# Tuning a minibinder against a Sulfurihydrogenibium eIF-2B alpha domain

The target is a Sulfurihydrogenibium sequence annotated as the N-terminal domain of initiation factor eIF-2B alpha subunit 1. Its site combines a helical surface, neighboring loops and an exposed strand edge.

Target sequence: MSIKTHNKINPKFSGEVIELTEGKTATIKLETNEDMLADDKGLIHGGFIFSAADYCAMVTINHPNVVLGSAEVKFIKPLKIGETAFFKSEVLSTEGKKVLVKVDGFKNEDKFFEGTFKCYVLDKHVLEQ

The starting minibinder, 80 residues long: GGSSDDELLALFMAGEAFNIVNDAYLNSKDPEVKEVASRFMDQFDEAQRNGGTLKFDFRKDMSKKDMRKLAKYRRKRMSQ

This is the structural model for those sequences.
């Protein structure tokens, strides 16, 4: 597994890549921890959920110049401390620089999150000015 | 734009924005940086609590001023 993007990511907060078919699918495993708590009732902050899903989409494309343009996401069920989440991606389409990626999140085999990520693979020439 | 504008663009076009937001949310001691990070994180927290759909457009929903604050934080963080 050769990861070409997001090389400085902390897997404690964004999850660990456990499967990758470059350009097609990926799976991220996110183990919840107390530093992700949104409150004193055990709710995992939705920002960390989104970040793991975004990482899943970015690593699926696995290009050093990939960026997120926009996303539409739905939180179906809350994620709680002590749970482990799995984010699974699928590339839906590629049109030039634009790549559309679906990401679904699962806990205990139940879907708790879904999203569609509109990503772009940028020209390195623009980034090296 | 100048070199600082190009660096800001490169940061966000390279897809590192949410890693920096998460790090700033957790670790920043600068109240202005932490406020920016919290504002972004909190919209997803609200979406989860309400069980709803959130549409996020990175360029529409993050101002250039906010991006500059996060980029400055990232530069300082990376030099440590």
């Amino acid at each position: 597994m050769s990861i070409k993007t997001h090389n400085k990511i902390n897997p404690k907060f964004s999850g660990e890549v456990i499967e990758l078919t470059e350009g097609k699918t990926a799976t991220i495993k996110l183990e919840t921890n107390e530093d992700m708590l949104a409150d004193d009732k055990g709710l995992i902050h939705g920002g960390f959920i989104f970040s793991a899903a975004d990482y899943c989409a970015m690593v699926t494309i696995n290009h050093p110049n990939v960026v997120l343009g926009s996303a539409e996401v739905k939180f179906i069920k809350p994620l709680k401390i002590g749970e482990t989440a799995f984010f699974k991606s699928e590339v839906l389409s590629t049109e030039g620089k634009k790549v559309l990626v679906k990401v679904d999140g699962f806990k205990n085999e139940d879907k708790f999150f879904e999203g569609t990520f509109k990503c772009y693979v940028l020209d390195k020439h623009v980034l090296e000015q | 734009g100048g070199s600082s504008d190009d660096e800001l663009l490169a940061l966000f076009m390279a897809g590192e924005a949410f890693n920096i937001v998460n790090d700033a949310y957790l670790n920043s001691k600068d109240p202005e940086v932490k406020e920016v990070a919290s504002r972004f994180m909190d919209q997803f927290d609200e979406a989860q609590r309400n069980g709803g759909t959130l549409k996020f457009d990175f360029r529409k929903d993050m101002s250039k001023k906010d991006m500059r604050k996060l980029a400055k934080y990232r530069r300082k963080r990376m030099s440590q």

Every structure and binding outcome here comes from computation rather than measurement. In the starting model, the binder's second and third helices cover the target from His45 to Ser51, while a short binder strand pairs with the target's strand edge. Each round applies one or two script-chosen swaps to the parent, the best design so far, and only an improvement replaces it.

With N19D in place, the target is predicted to be engaged about as well as by the parent. Asn19, on the binder's second helix, rests against target Ile9, whereas aspartate only grazes target Lys8, Ile9 and Asn10. The new charge finds no salt bridge despite the nearby lysine.

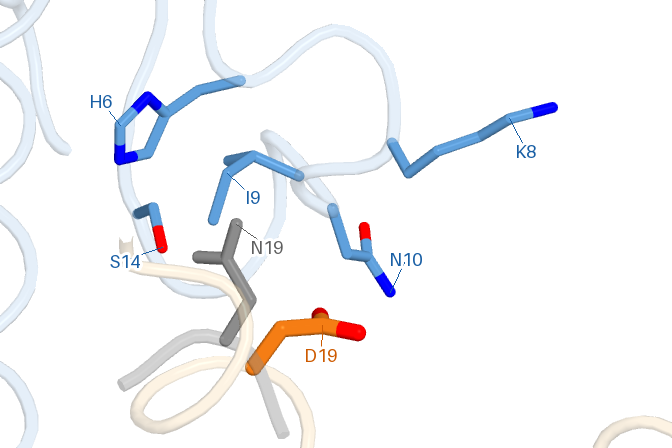
N19D near target Lys8, Ile9 and Asn10, with the old side chain in gray, the new one in orange and target residues in blue. Here and below, any dashes link polar atoms that lie close in one sampled model; the text counts only contacts that most of the models share.

The Y25F variant probably binds about as well as the parent, by prediction. Either ring on the second helix lies against target His45 and Phe48, which suggests the tyrosine hydroxyl adds little.

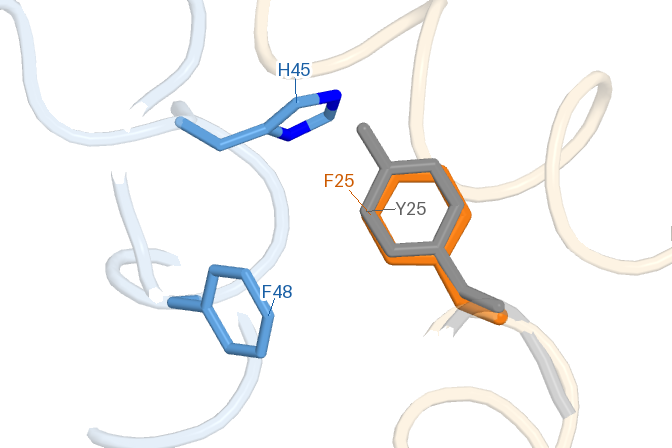
Y25F beside target His45 and Phe48.

With the parent as the baseline, E16G raises predicted affinity. Glu16, in the loop between the binder's first two helices, only brushes target His6, but glycine hydrogen-bonds to it through the backbone. Binder Phe18 also gains contact with target Gly47 and Ser51, and binder Asn22 bonds to the Gly47 backbone. Glycine's flexibility may let the second helix settle more closely. E16G joins the parent.

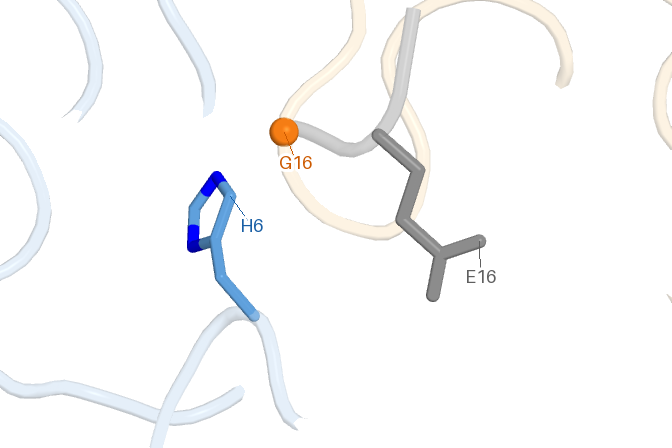
E16G beside target His6.

With A17G/F44W in place, modelled binding is far worse than the parent's. Binder position 17 loses its faint contact with target His6. On the third helix, tryptophan meets the same target residues as phenylalanine did: Gly46, Gly47, Phe50 and Phe75. The larger ring may crowd this surface, or glycine may loosen the second helix, but the round cannot separate the two.

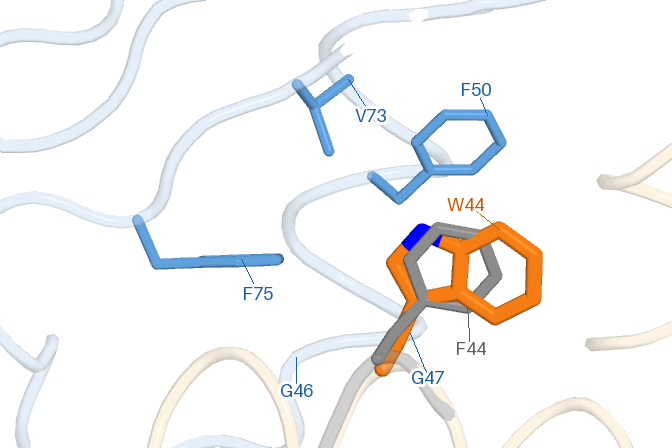
F44W among target Gly46, Gly47, Phe50 and Phe75.

The A14K variant is expected to bind worse. Ala14, on the binder's first helix, sits lightly against target Val126. Lysine hydrogen-bonds to target His125, but binder Leu11 leaves target Leu127, and binder Phe18 and Asn22 lose target Gly47. The long side chain seems to gain its bond at the expense of the surrounding fit.

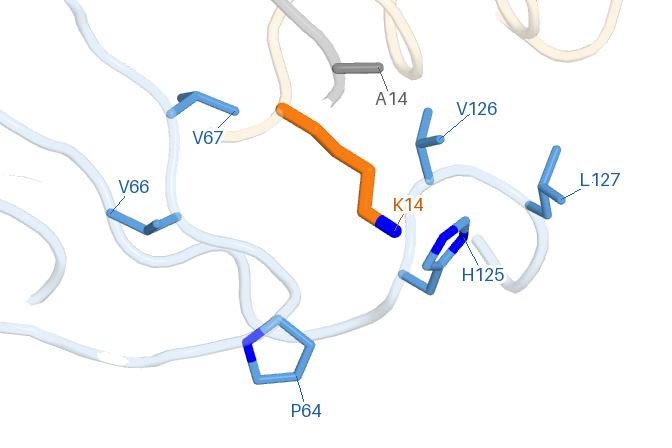
A14K near target His125, Val126 and Leu127.

Relative to the parent, D45P sharply lowers predicted affinity. Proline keeps the aspartate's contact with target His45, but binder Gln48 loses target Leu43, Pro78 and Leu79, even as new contacts form around target His45 and Gly46. Proline lacks the amide hydrogen that helices rely on, so it plausibly distorts the third helix.

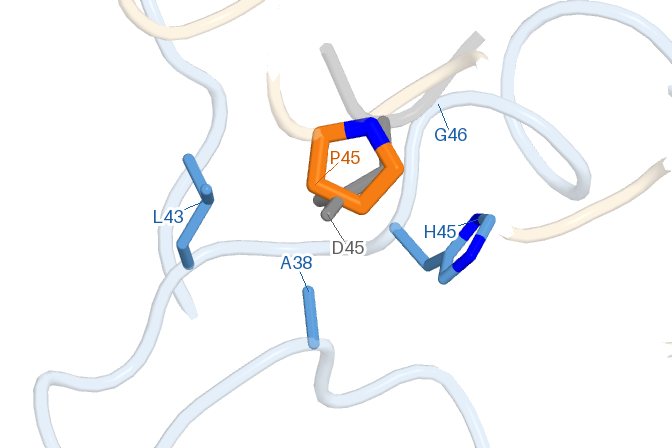
D45P near target Leu43, His45 and Gly46.

With A47V in place, predicted binding is worse than the parent's. Both side chains reach from the third helix to target Phe75, so the contacts do not explain the drop. Valine's weaker preference for helices is one possibility.

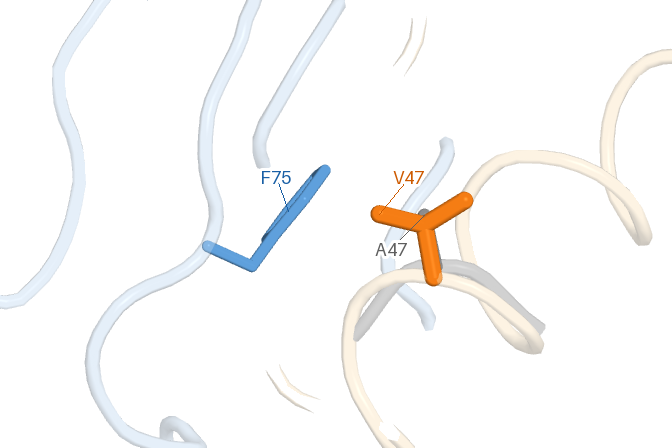
A47V beside target Phe75.

The D45L/G52V variant is predicted to bind better. Where binder Asp45 met target His45, leucine also reaches target Ala38, a nonpolar contact that suits it. It also removes a negative charge from the vicinity of target Asp39. In the binder loop, Val52 gives up glycine's backbone hydrogen bond with target Phe75 and only skims target Val73. Binder Gln48 gains a bond to the target's Gly46 backbone, while some nearby packing is lost. Leucine offers the easier explanation, but neither swap is tested alone. Both join the parent.

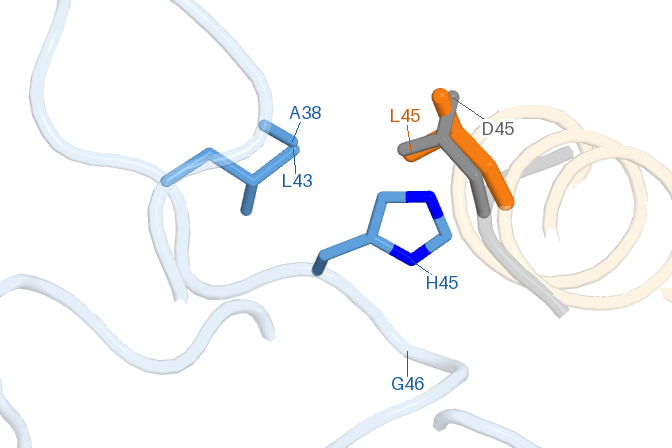
D45L near target Ala38, Leu43 and His45.

Against this new parent, G15A lowers computed affinity. Gly15, on the binder's first helix, grazes target Asn7, while alanine lightly meets target His6 and Asp54. Some packing appears elsewhere, but binder Phe18 and Asn22 lose target Gly47. Even a methyl group here may be enough to shift the binder.

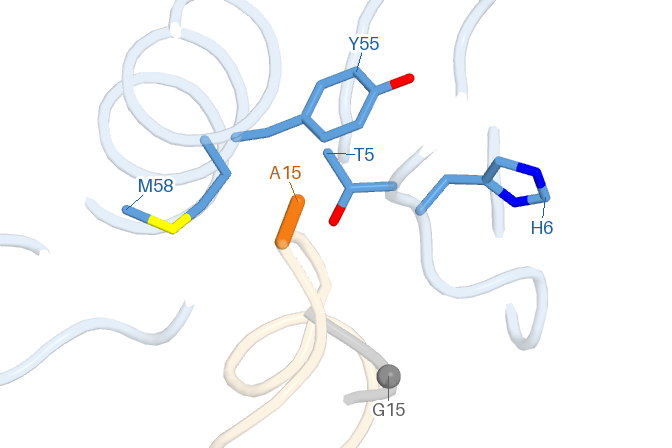
G15A near target Thr5, His6, Tyr55 and Met58, with the old binder overlaid on the new pose.

With N19Q in place, the target is engaged about as well as by the parent, in the prediction. Binder Asn19 now bonds to the backbone of target Asn10, and the longer glutamine exchanges that for contact with target His6 and Ile9. The trade appears even.

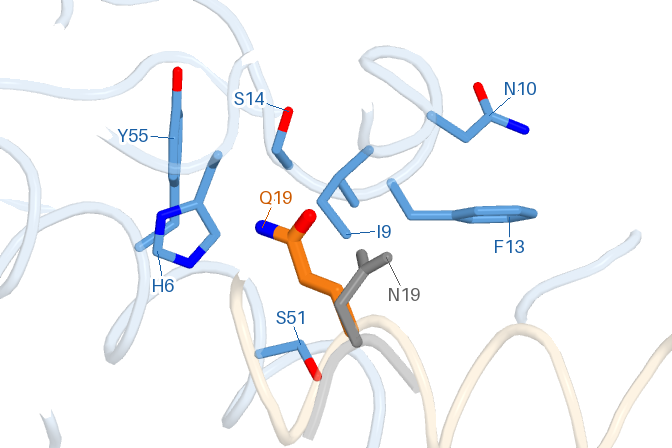
N19Q near target His6, Ile9 and Asn10.

The combined G15A/N19Q variant is expected to bind worse. Binder Ala15 now lies against target His6 and Val66, with a backbone bond to the latter, and binder Gln19 trades target Asn10 for Ile9. Once more, binder Phe18 and Asn22 lose target Gly47. The two single swaps point to alanine as the likely cause.

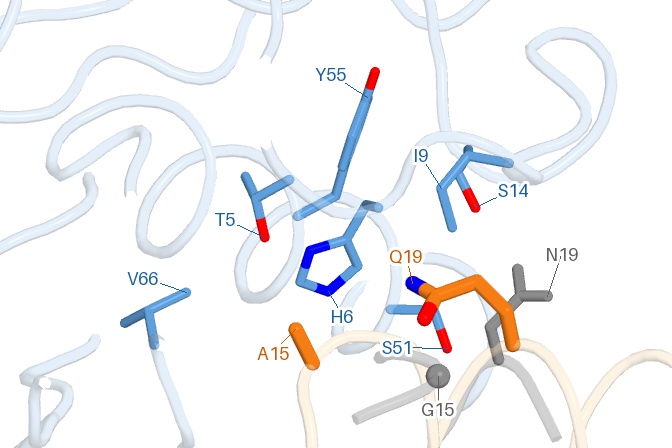
G15A/N19Q near target His6, Ile9 and Val66.

Compared with the parent, N22T/R74K keeps predicted affinity at baseline. On the second helix, threonine retains contact with target Phe48 but drops asparagine's hydrogen bonds to target Gly47 and Ser51. On the fourth, lysine loses arginine's slight contact with target Ile9. Those bonds may be dispensable, or offset by binder Ala47 returning to target Phe75.

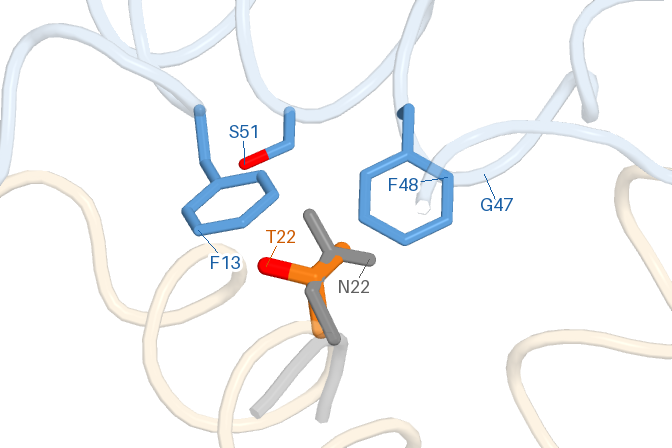
N22T near target Gly47, Phe48 and Ser51.

With F56I in place, modelled binding roughly matches the parent's. This binder strand position keeps its backbone hydrogen bond with target Ala71, and isoleucine adds packing against the same residue. Isoleucine suits strands, and the pairing seems to matter more than the ring.

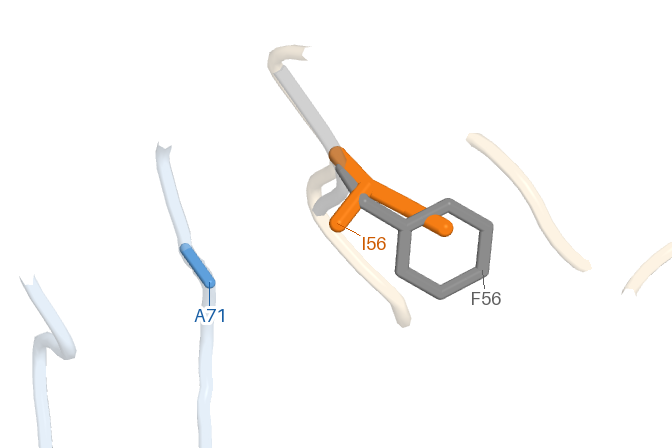
F56I beside target Ala71.

The M13I/L54F variant is predicted to bind worse. Met13, on the binder's first helix, spans target Val67 and Leu68. The shorter isoleucine loses Leu68, though its backbone bonds to target His6. On the binder strand, Phe54 keeps leucine's backbone bond with target Val73 and adds packing there, while binder Lys55 leaves target Glu72. Either the lost reach or the added bulk could be responsible.

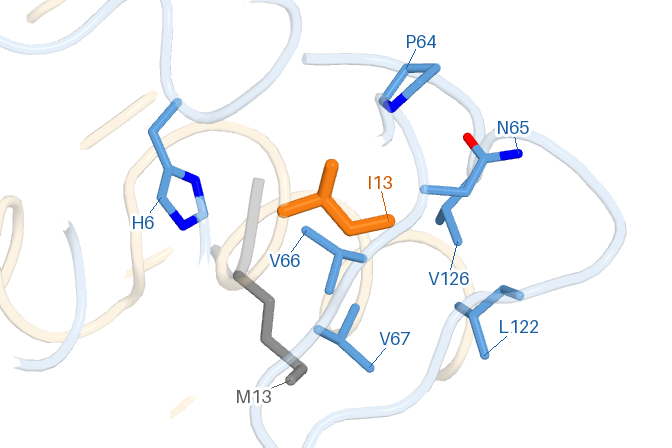
M13I near target His6, Val66 and Val67, with the old binder overlaid on the new pose.

With the parent as the baseline, F58N/R74E greatly lowers predicted affinity. Phe58, just past the binder strand, rests on target Leu68. Asparagine keeps the backbone pairing with target Gly69 but replaces that hydrophobic contact with a hydrogen bond to the Leu68 backbone. Binder Glu74 has no lasting target contact, and binder Phe18 and Asn22 lose target Gly47. Losing the ring is a plausible cost, though the charge reversal could also unsettle the binder.

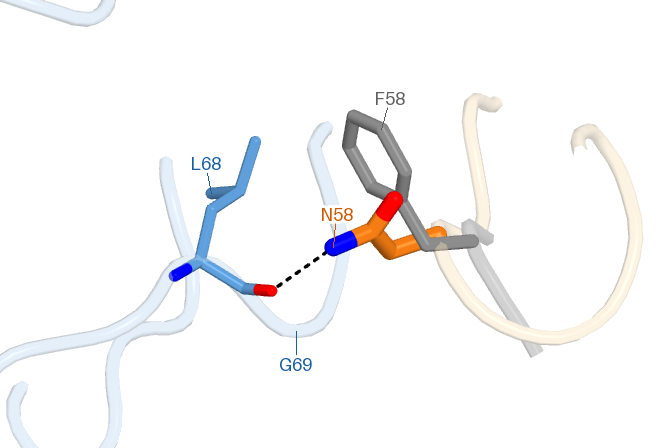
F58N beside target Leu68 and Gly69.

With N22D in place, the target is predicted to be engaged less well than by the parent. Aspartate keeps target Phe48 and the bond to target Ser51, but both it and binder Phe18 lose target Gly47. Since the threonine variant tolerated losing the Gly47 bond, the likelier problem is a negative charge partly buried beside an aromatic surface.

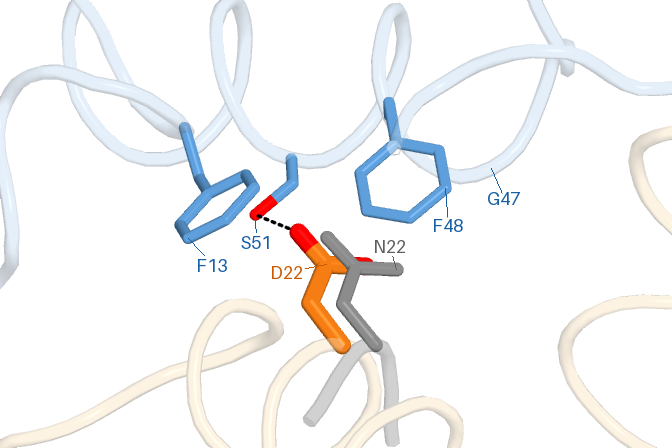
N22D near target Phe13, Gly47, Phe48 and Ser51.

The G15S/L45D variant is expected to bind far worse. Binder Ser15 meets target Val67, where glycine brushed target Asn7. The restored binder Asp45 keeps target His45 and bonds to the target's Gly46 backbone, but gives up Ala38. Binder Asn22 and Gln48 also lose bonds to target Gly47 and Gly46, respectively. The result fits a preference for glycine at 15 and leucine at 45, without showing how much each matters.

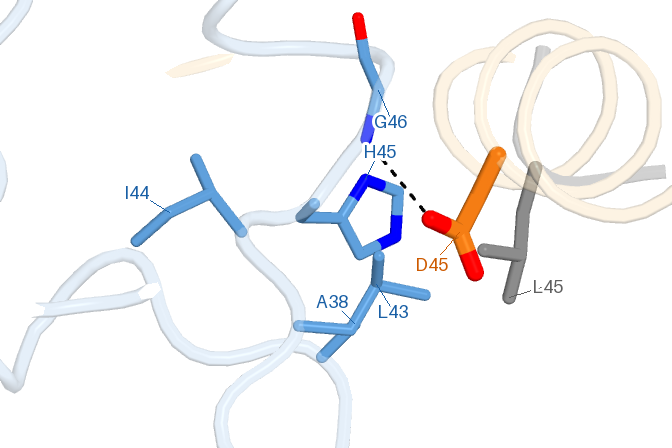
L45D near target Ala38, His45 and Gly46.

The best design overall is E16G/D45L/G52V, which has a confidently modelled interface and is predicted to bind far better than the start.

Final sequence: GGSSDDELLALFMAGGAFNIVNDAYLNSKDPEVKEVASRFMDQFLEAQRNGVTLKFDFRKDMSKKDMRKLAKYRRKRMSQ

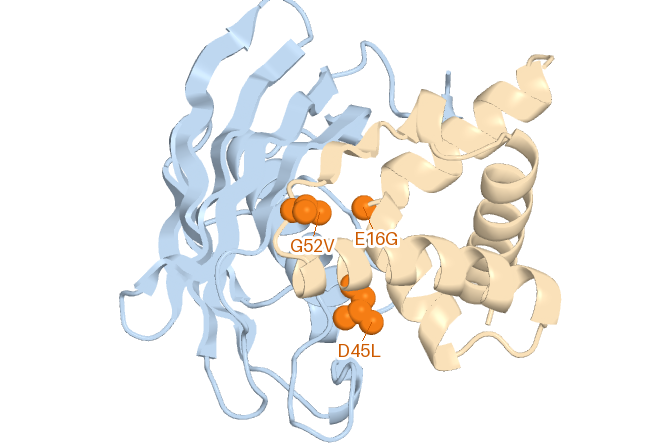
The final complex, with the target in pale blue, the binder in pale orange and the side chains changed by E16G/D45L/G52V as orange spheres.

The predictions favor a binder that covers target Gly47, Phe48, Phe50 and Phe75 with aromatic and hydrophobic side chains, here Phe18, Tyr25, Leu26, Met41 and Phe44. Beside them, binder Gln48 bonds to the target backbone and binder Arg49 forms a salt bridge with target Asp39. Binder positions 54, 56 and 58 pair through their backbones with target Val73, Ala71 and Gly69, while the large nonpolar side chains of binder Met13 and Phe58 cover target Leu68.

Within the binder, the predictions also favor glycine at 15 and 16, alanine at 14 and 47, a neutral residue at 22, and Leu45 together with Val52. Positions 19, 25 and 56 tolerate the modest swaps tried. Proline in the third helix, a negative charge at 22 and extra bulk at the small positions are disfavored, even when the swap brings a new hydrogen bond.